The target is an AMP-binding protein from Paraburkholderia sediminicola, possibly just one domain of it, and the binder is a nanobody.

Target sequence: RVALPFEPVTVSIEAQARVRPDAIAVCCEGESLTYAQLDAWSNRIAHRLVALGVQRDERVGVSLERSCALAAALLGVLKAGGAYVPLDPSYPAGRLSAMIADAGVQRVVLQEPDPVFDGCEPV

Starting nanobody: EVQLVESGGGLVQTGGSLRLSCTASGSTFRFYIMGWYRQVPGTQYELVAGISLFDSTDYEDSVKGRFTISRDNAKNTLYLQMNSLKPEDTGMYYCAGYSSSSRSTSWGQGTQVTVSS

Backbone model:
Amino acid sequence: RVALPFEPVTVSIEAQARVRPDAIAVCCEGESLTYAQLDAWSNRIAHRLVALGVQRDERVGVSLERSCALAAALLGVLKAGGAYVPLDPSYPAGRLSAMIADAGVQRVVLQEPDPVFDGCEPV
Amino acid sequence: EVQLVESGGGLVQTGGSLRLSCTASGSTFRFYIMGWYRQVPGTQYELVAGISLFDSTDYEDSVKGRFTISRDNAKNTLYLQMNSLKPEDTGMYYCAGYSSSSRSTSWGQGTQVTVSS
């Protein structure tokens, strides 16, 4: 893969975590993360994905409600080289199953276990 | 892409220390988020310690206070200082890194750490 002519968002956020660690990076409904917190949480997710053997451009499902955790998870998937597939937990199970099958999702970042993802490896 | 080679593993008694090294070649190491991972055969890989582009570190709970991850970008080398080793730390240790800009992940071939009681 050829590097882009400008920095990816992941690299920009990592740089902000160094320069302005205490500045607010993400807000969601009364919760927030600083750049340091966002960087640390997303790195934890990325390291877990690497341990599981995530491949370049692998589709990784993310089934989390709107939250700072969702932001960290999406960033973590990008950092590990994957491509995230949003799997809104409010969708009916049949719709989620179809999305998993269509995108070829084998791994899903979950907040809580759900039978619809029994065929996927939890992150 | 980067090529990674681990060294420094071996046999050590409980309470002993080892320093693992991981040397990168073939690309620019400084753009990789790096980690040390371990595996007991028949199990999943687990992160032991991770280090960001700007030296923020993260450790698995069982090794906090005993292991220290560090990097030297001038030497293209990642280190893991392992102190107060326990038999539970026995396993194959791998360095791995990923770069979101190149969207690549690389793994080393591993170095064995064995801690005798």
């Amino acid at each position: 893969r050829v590097a882009l002519p400008f920095e990816p968002v992941t690299v920009s956020i990592e740089a902000q975590a160094r320069v302005r660690p205490d500045a607010i990076a993400v807000c969601c409904e009364g919760e927030s993360l600083t750049y340091a917190q966002l960087d640390a949480w997303s790195n934890r997710i990325a390291h877990r994905l690497v341990a599981l053997g995530v491949q370049r451009d692998e589709r990784v499902g993310v089934s989390l409600e709107r939250s700072c955790a969702l932001a960290a998870a999406l960033l973590g998937v990008l950092k590990a080289g994957g491509a995230y597939v949003p799997l809104d937990p409010s969708y009916p199970a049949g719709r989620l199953s179809a999305m998993i099958a269509d995108a070829g999702v084998q791994r899903v970042v979950l907040q809580e276990p759900d039978p619809v993802f029994d065929g996927c490896e939890p992150v | 892409e980067v090529q990674l080679v681990e060294s420094g593993g071996g046999l050590v008694q409980t309470g002993g220390s080892l320093r693992l090294s991981c040397t990168a070649s073939g690309s620019t190491f400084r753009f990789y988020i790096m980690g040390w991972y371990r595996q007991v055969p028949g199990t999943q890989y687990e992160l032991v310690a991770g280090i960001s582009l700007f030296d923020s570190t993260d450790y698995e709970d069982s090794v906090k206070g005993r292991f220290t991850i560090s990097r030297d970008n001038a030497k293209n080398t990642l280190y893991l200082q392992m102190n107060s080793l326990k038999p539970e730390d026995t396993g194959m240790y791998y360095c791995a890194g990923y770069s979101s800009s190149s969207r690549s992940t690389s793994w080393g071939q591993g170095t064995q750490v064995t801690v005798s009681s």

The site is mostly helical. One target helix presents Thr10, Val11, Glu14 and Arg18, another runs through Arg44, His47, Val50 and Ala51, and neighbouring loops supply Arg56, Asp57 and Gly81. Numbering is sequential along each chain, with no antibody scheme. All structures and effects on binding described here are computed, not measured in a laboratory.

The first candidate, S102N, replaces a CDR3 serine whose backbone hydrogen-bonds to target Arg56. It ranks about level with the start, which remains the running best. The asparagine only grazes Arg56, suggesting that the bond matters little.

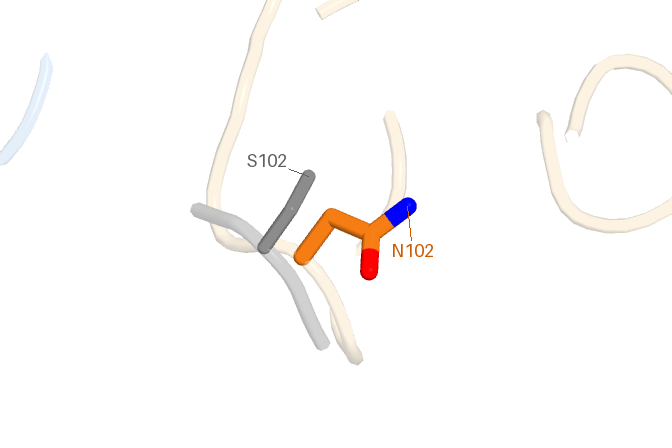
S102N, with the old side chain gray and the new one orange; target residues, blue in these close-ups, are too distant to appear here. In every panel, a dashed line is a polar contact in that particular model; some don't hold up in repeat predictions, and the text doesn't count them.

S52Y enlarges a CDR2 serine that brushes target Asp39 and Asn43. The result is far inferior by the score, with no reliable binding pose. There may be too little room for a ring.

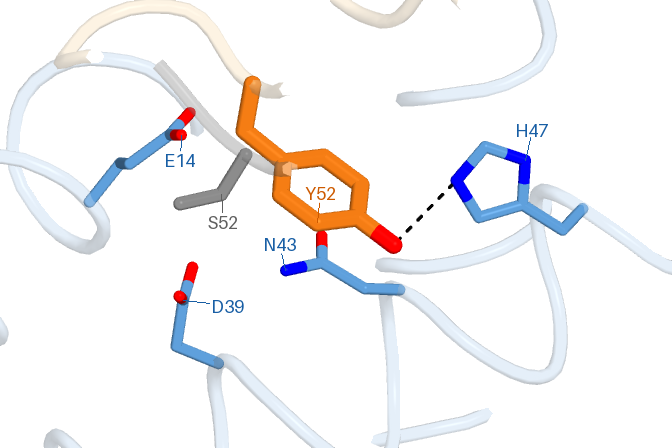
S52Y with target Glu14, Asp39, Asn43 and His47.

Next door, binder Leu53 rests against target Glu14. With L53Y, the modelled interaction is essentially unchanged, and the replacement is not kept. The tyrosine hydrogen-bonds to the Glu14 backbone and reaches target Arg18, so extra contacts need not bring a better ranking.

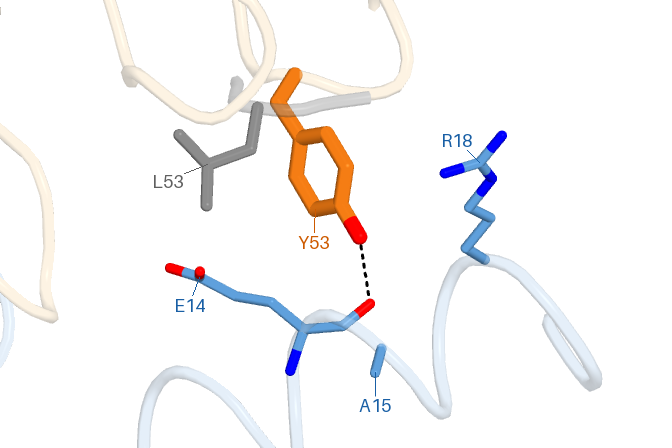
L53Y with target Glu14, Ala15 and Arg18.

A96I alters an alanine at the base of CDR3 that has no lasting contact with the target. It is predicted to be very harmful, leaving the pose uncertain. Contacts do not explain this, though a branched side chain might disturb the loop's footing.

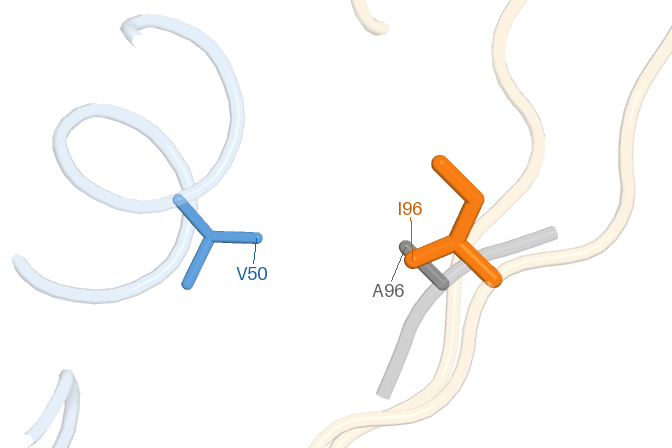
A96I with target Val50.

D58Y/R103W exchanges two charged residues for aromatics. In CDR2, Asp58 forms a salt bridge with target Arg44; in CDR3, Arg103 forms one with target Asp57 and hydrogen-bonds to the backbone of Gly81 and Gly82. The candidate ranks far worse and has no dependable pose. Losing both charge pairs is a plausible cause, but their shares cannot be separated.

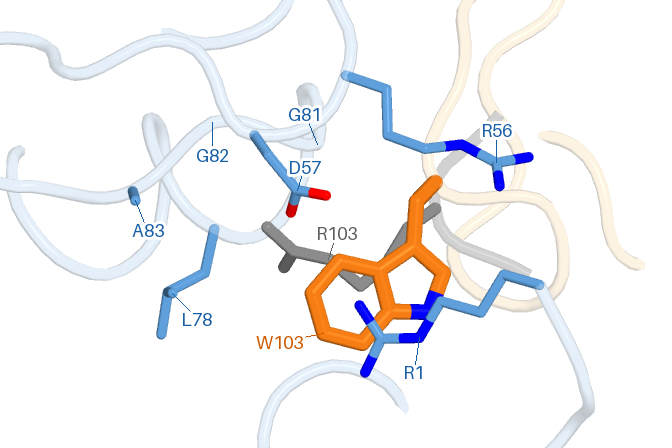
R103W, overlaid on the earlier pose, with target Arg56, Asp57, Gly81 and Gly82.

In G50R/I51N/S104T, the two CDR2 residues being replaced skim target His47, while Ser104 in CDR3 has no steady partner. The modelled interaction gets much weaker, and no convincing pose emerges. Arginine may crowd the space left by glycine, or asparagine may unsettle the nanobody's own packing.

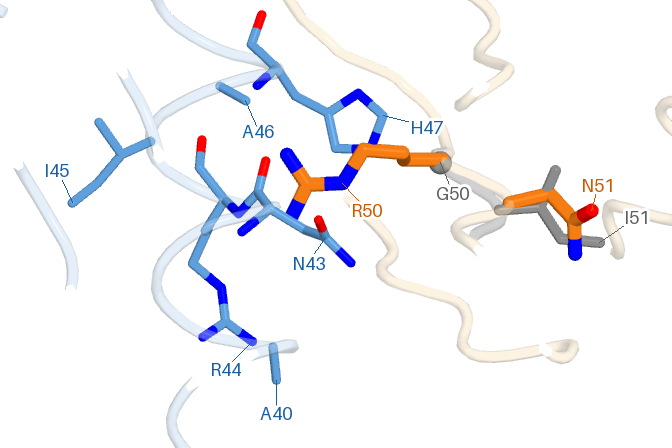
G50R and I51N, overlaid on the earlier pose, with target Asn43, Arg44 and His47.

S100R replaces a CDR3 serine that hydrogen-bonds to target Thr10 and leans on Lys79. This candidate is superior by the score and becomes the running best. The arginine itself scarcely reaches target Glu7, but the pose shifts: binder Ile33 settles on target Ala46 and His47, and binder Leu53 moves from Glu14 to Val11. The gain probably comes from this reseating.

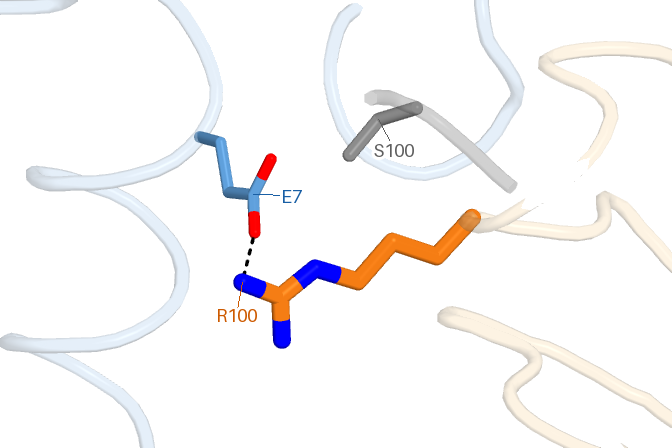
S100R with target Glu7, the old binder overlaid on the new pose.

F54E/S56A/D58W reworks CDR2. Phe54 currently lies across target Val11, Glu14, Ala15 and Arg18, Ser56 hydrogen-bonds to target Asp39, and Asp58 sits against target His47. The trio ranks far worse, without a trustworthy pose. Trading a broad aromatic contact for a negative charge near Glu14 could be costly, although the other replacements may contribute.

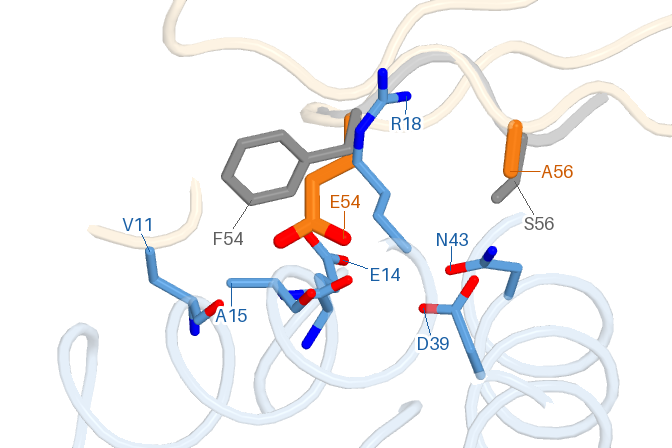
F54E and S56A, overlaid on the earlier pose, with target Val11, Glu14, Ala15, Arg18 and Asp39.

D58E/R100L lengthens the acid lying against target His47 and replaces the arginine near target Glu7. The pair is predicted to be harmful. Binder Leu100 covers target Thr10, Val11 and Lys79, but Glu58 makes only glancing contacts and binder Ile33 leaves Ala46 and His47. The new packing apparently fails to repay those losses.

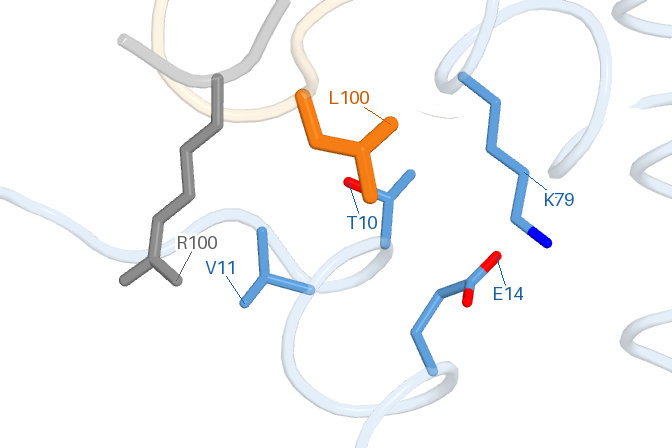
R100L with target Thr10, Val11, Glu14 and Lys79, the old binder overlaid on the new pose.

Y32L/S56F/R100S touches all three CDRs. Binder Tyr32 hydrogen-bonds to target Glu7 and contacts Val11, Ser56 bonds to target Asp39, and Arg100 just reaches Glu7. By the score, this candidate is far inferior. The pose moves and Ser100 regains target Thr10, but Leu32 finds no steady partner and Phe56 hardly meets Asp39. Losing two polar anchors while undoing S100R may explain the drop.

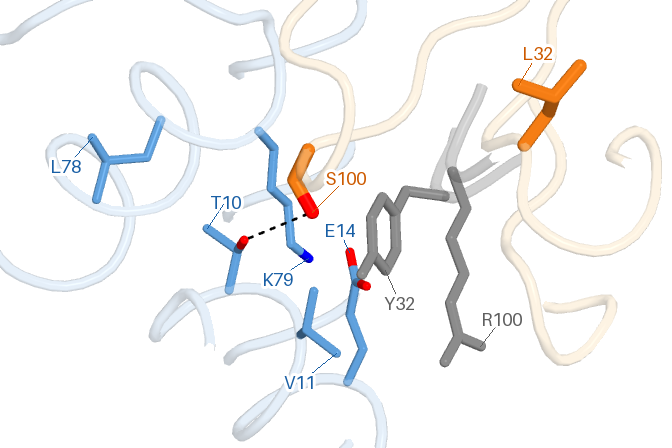
R100S and Y32L with target Thr10, Val11, Glu14 and Lys79, the old binder overlaid on the new pose.

G50S/D58E/Y98W enlarges three binder residues: Gly50, which skims target His47; Asp58, which rests on it; and Tyr98 in CDR3, which lies against target Ala80 and Gly81. The modelled interaction weakens sharply and the pose becomes uncertain. Crowding is possible, but no single replacement can be blamed.

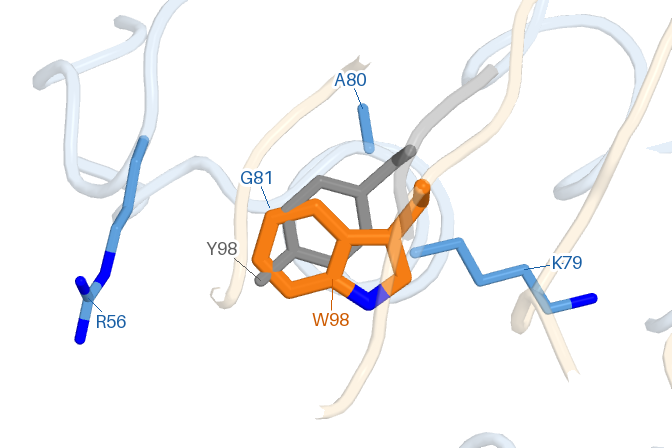
Y98W with target Arg56, Lys79, Ala80 and Gly81.

Next comes I33G/S52A/T105R. Ile33 in CDR1 presses on target Asn43, Ala46 and His47, Ser52 brushes target Glu14 and Asn43, and Thr105 in CDR3 lightly meets target Val50, Val54 and Ala80. It ranks far worse, with no credible pose. Removing the isoleucine's packing and putting a charge beside nonpolar residues are both plausible causes.

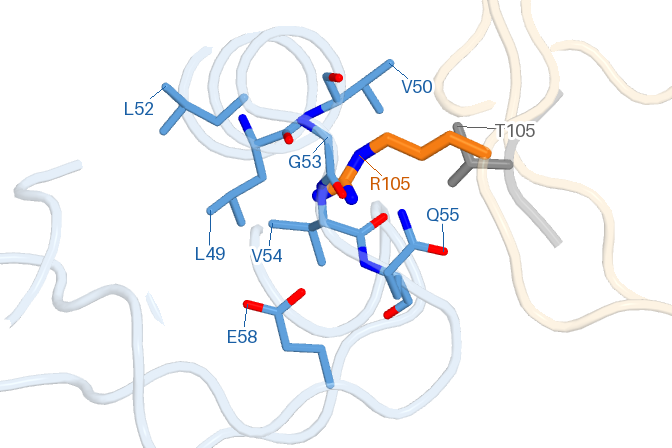
T105R, overlaid on the earlier pose, with target Leu49, Val50 and Val54.

S102N returns, now on the S100R background, where the serine only grazes target Arg56. It is predicted to be harmless but no help, and is not kept. The asparagine is just as loosely engaged, consistent with a position at the interface's edge.

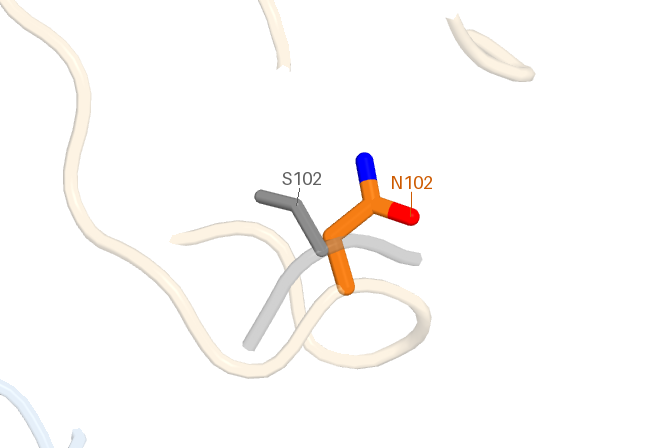
S102N, with no target residue near enough to draw.

L53R/D58E replaces the leucine on target Val11 and the aspartate on target His47. The modelled interaction gets weaker. Binder Glu58 forms a salt bridge with target Arg44, yet Arg53 lies against target Glu14 without forming one, and binder Phe54 loses its backbone hydrogen bond to target Arg18. Perhaps this pose cannot satisfy both new side chains.

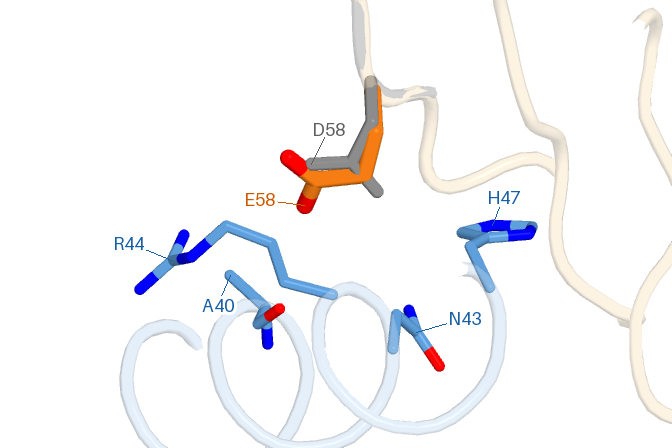
D58E with target Ala40, Asn43, Arg44 and His47.

L53R/D58E/R100L combines replacements already seen, at binder residues that touch target Val11, His47 and, faintly, Glu7. Together they rank better, and all three enter the running best. In a shifted pose, Arg53 makes a salt bridge with target Glu14, Glu58 rests on target Arg44, and Leu100 spreads over target Thr10, Val11, Glu14 and Lys79. Binder Tyr98 also gains contacts with target Asn43, Ala46 and His47. Since the versions lacking either L53R or R100L ranked worse, these two seem to cooperate, perhaps because the leucine seats the binder where the arginine can pair.

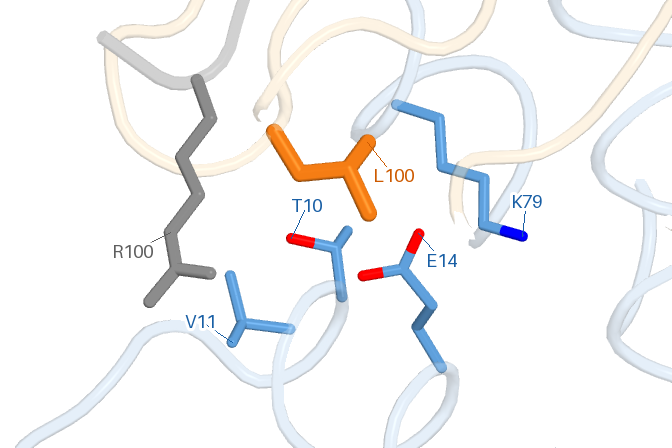
R100L with target Thr10, Val11, Glu14 and Lys79, the old binder overlaid on the new pose.

Y32L/Y98I replaces two binder tyrosines. Tyr32 by now has no steady partner, whereas Tyr98 hydrogen-bonds to target Asn43 and contacts Ala46, His47, Val50 and Lys79. The pair is predicted to be helpful and is carried forward. Leu32 stays unengaged, Ile98 keeps only target Val50, and binder Thr105 joins it there. A compact side chain may fit this nonpolar spot better, but the contacts do not clearly explain the gain, and neither replacement was tried alone.

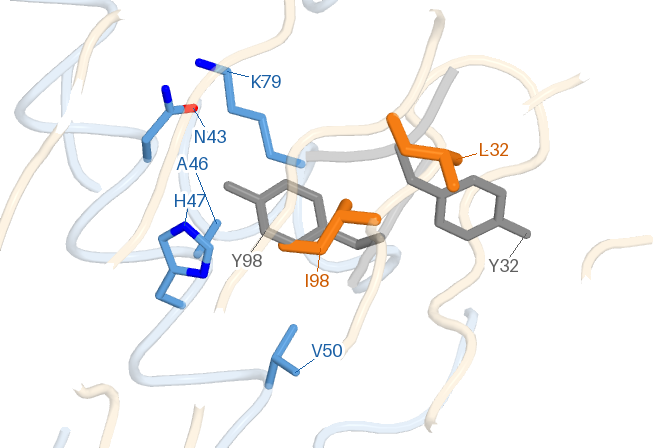
Y98I and Y32L with target Asn43, Ala46, His47, Val50 and Lys79.

The best design overall is therefore Y32L/L53R/D58E/Y98I/R100L, which ranks far better than the start and has a confidently predicted interface.

Final nanobody: EVQLVESGGGLVQTGGSLRLSCTASGSTFRFLIMGWYRQVPGTQYELVAGISRFDSTEYEDSVKGRFTISRDNAKNTLYLQMNSLKPEDTGMYYCAGISLSSRSTSWGQGTQVTVSS

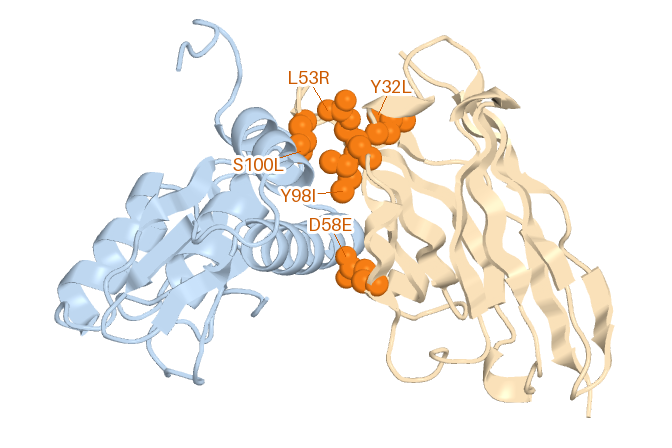
The final complex, with the target pale blue, the binder pale orange and the side chains that differ from the start as orange spheres.

Against this target, the predictions favor a mostly nonpolar centre flanked by complementary charges. Target His47, Val50 and Ala51 are covered by the binder's framework residues Tyr37, Tyr45, Leu47 and Trp107, helped by Ile98 and Thr105. Tyr37 also hydrogen-bonds to His47, and binder Gln44 to target Glu121, though these framework positions were never varied. Along the helix bearing target Glu14, the favored combination is leucine at binder position 100 with arginine at 53, beside the aromatic Phe54. The final design also keeps an acid at binder position 58 facing target Arg44, and Arg103 paired with target Asp57.

The predictions disfavor tyrosine at binder position 52 and isoleucine at 96, while asparagine at 102 offers nothing. Aromatics at 58 and larger residues at 50 also fared badly, but only alongside other replacements. Positions 53 and 100 are best judged together, because what suits one appears to depend on the other and on the pose.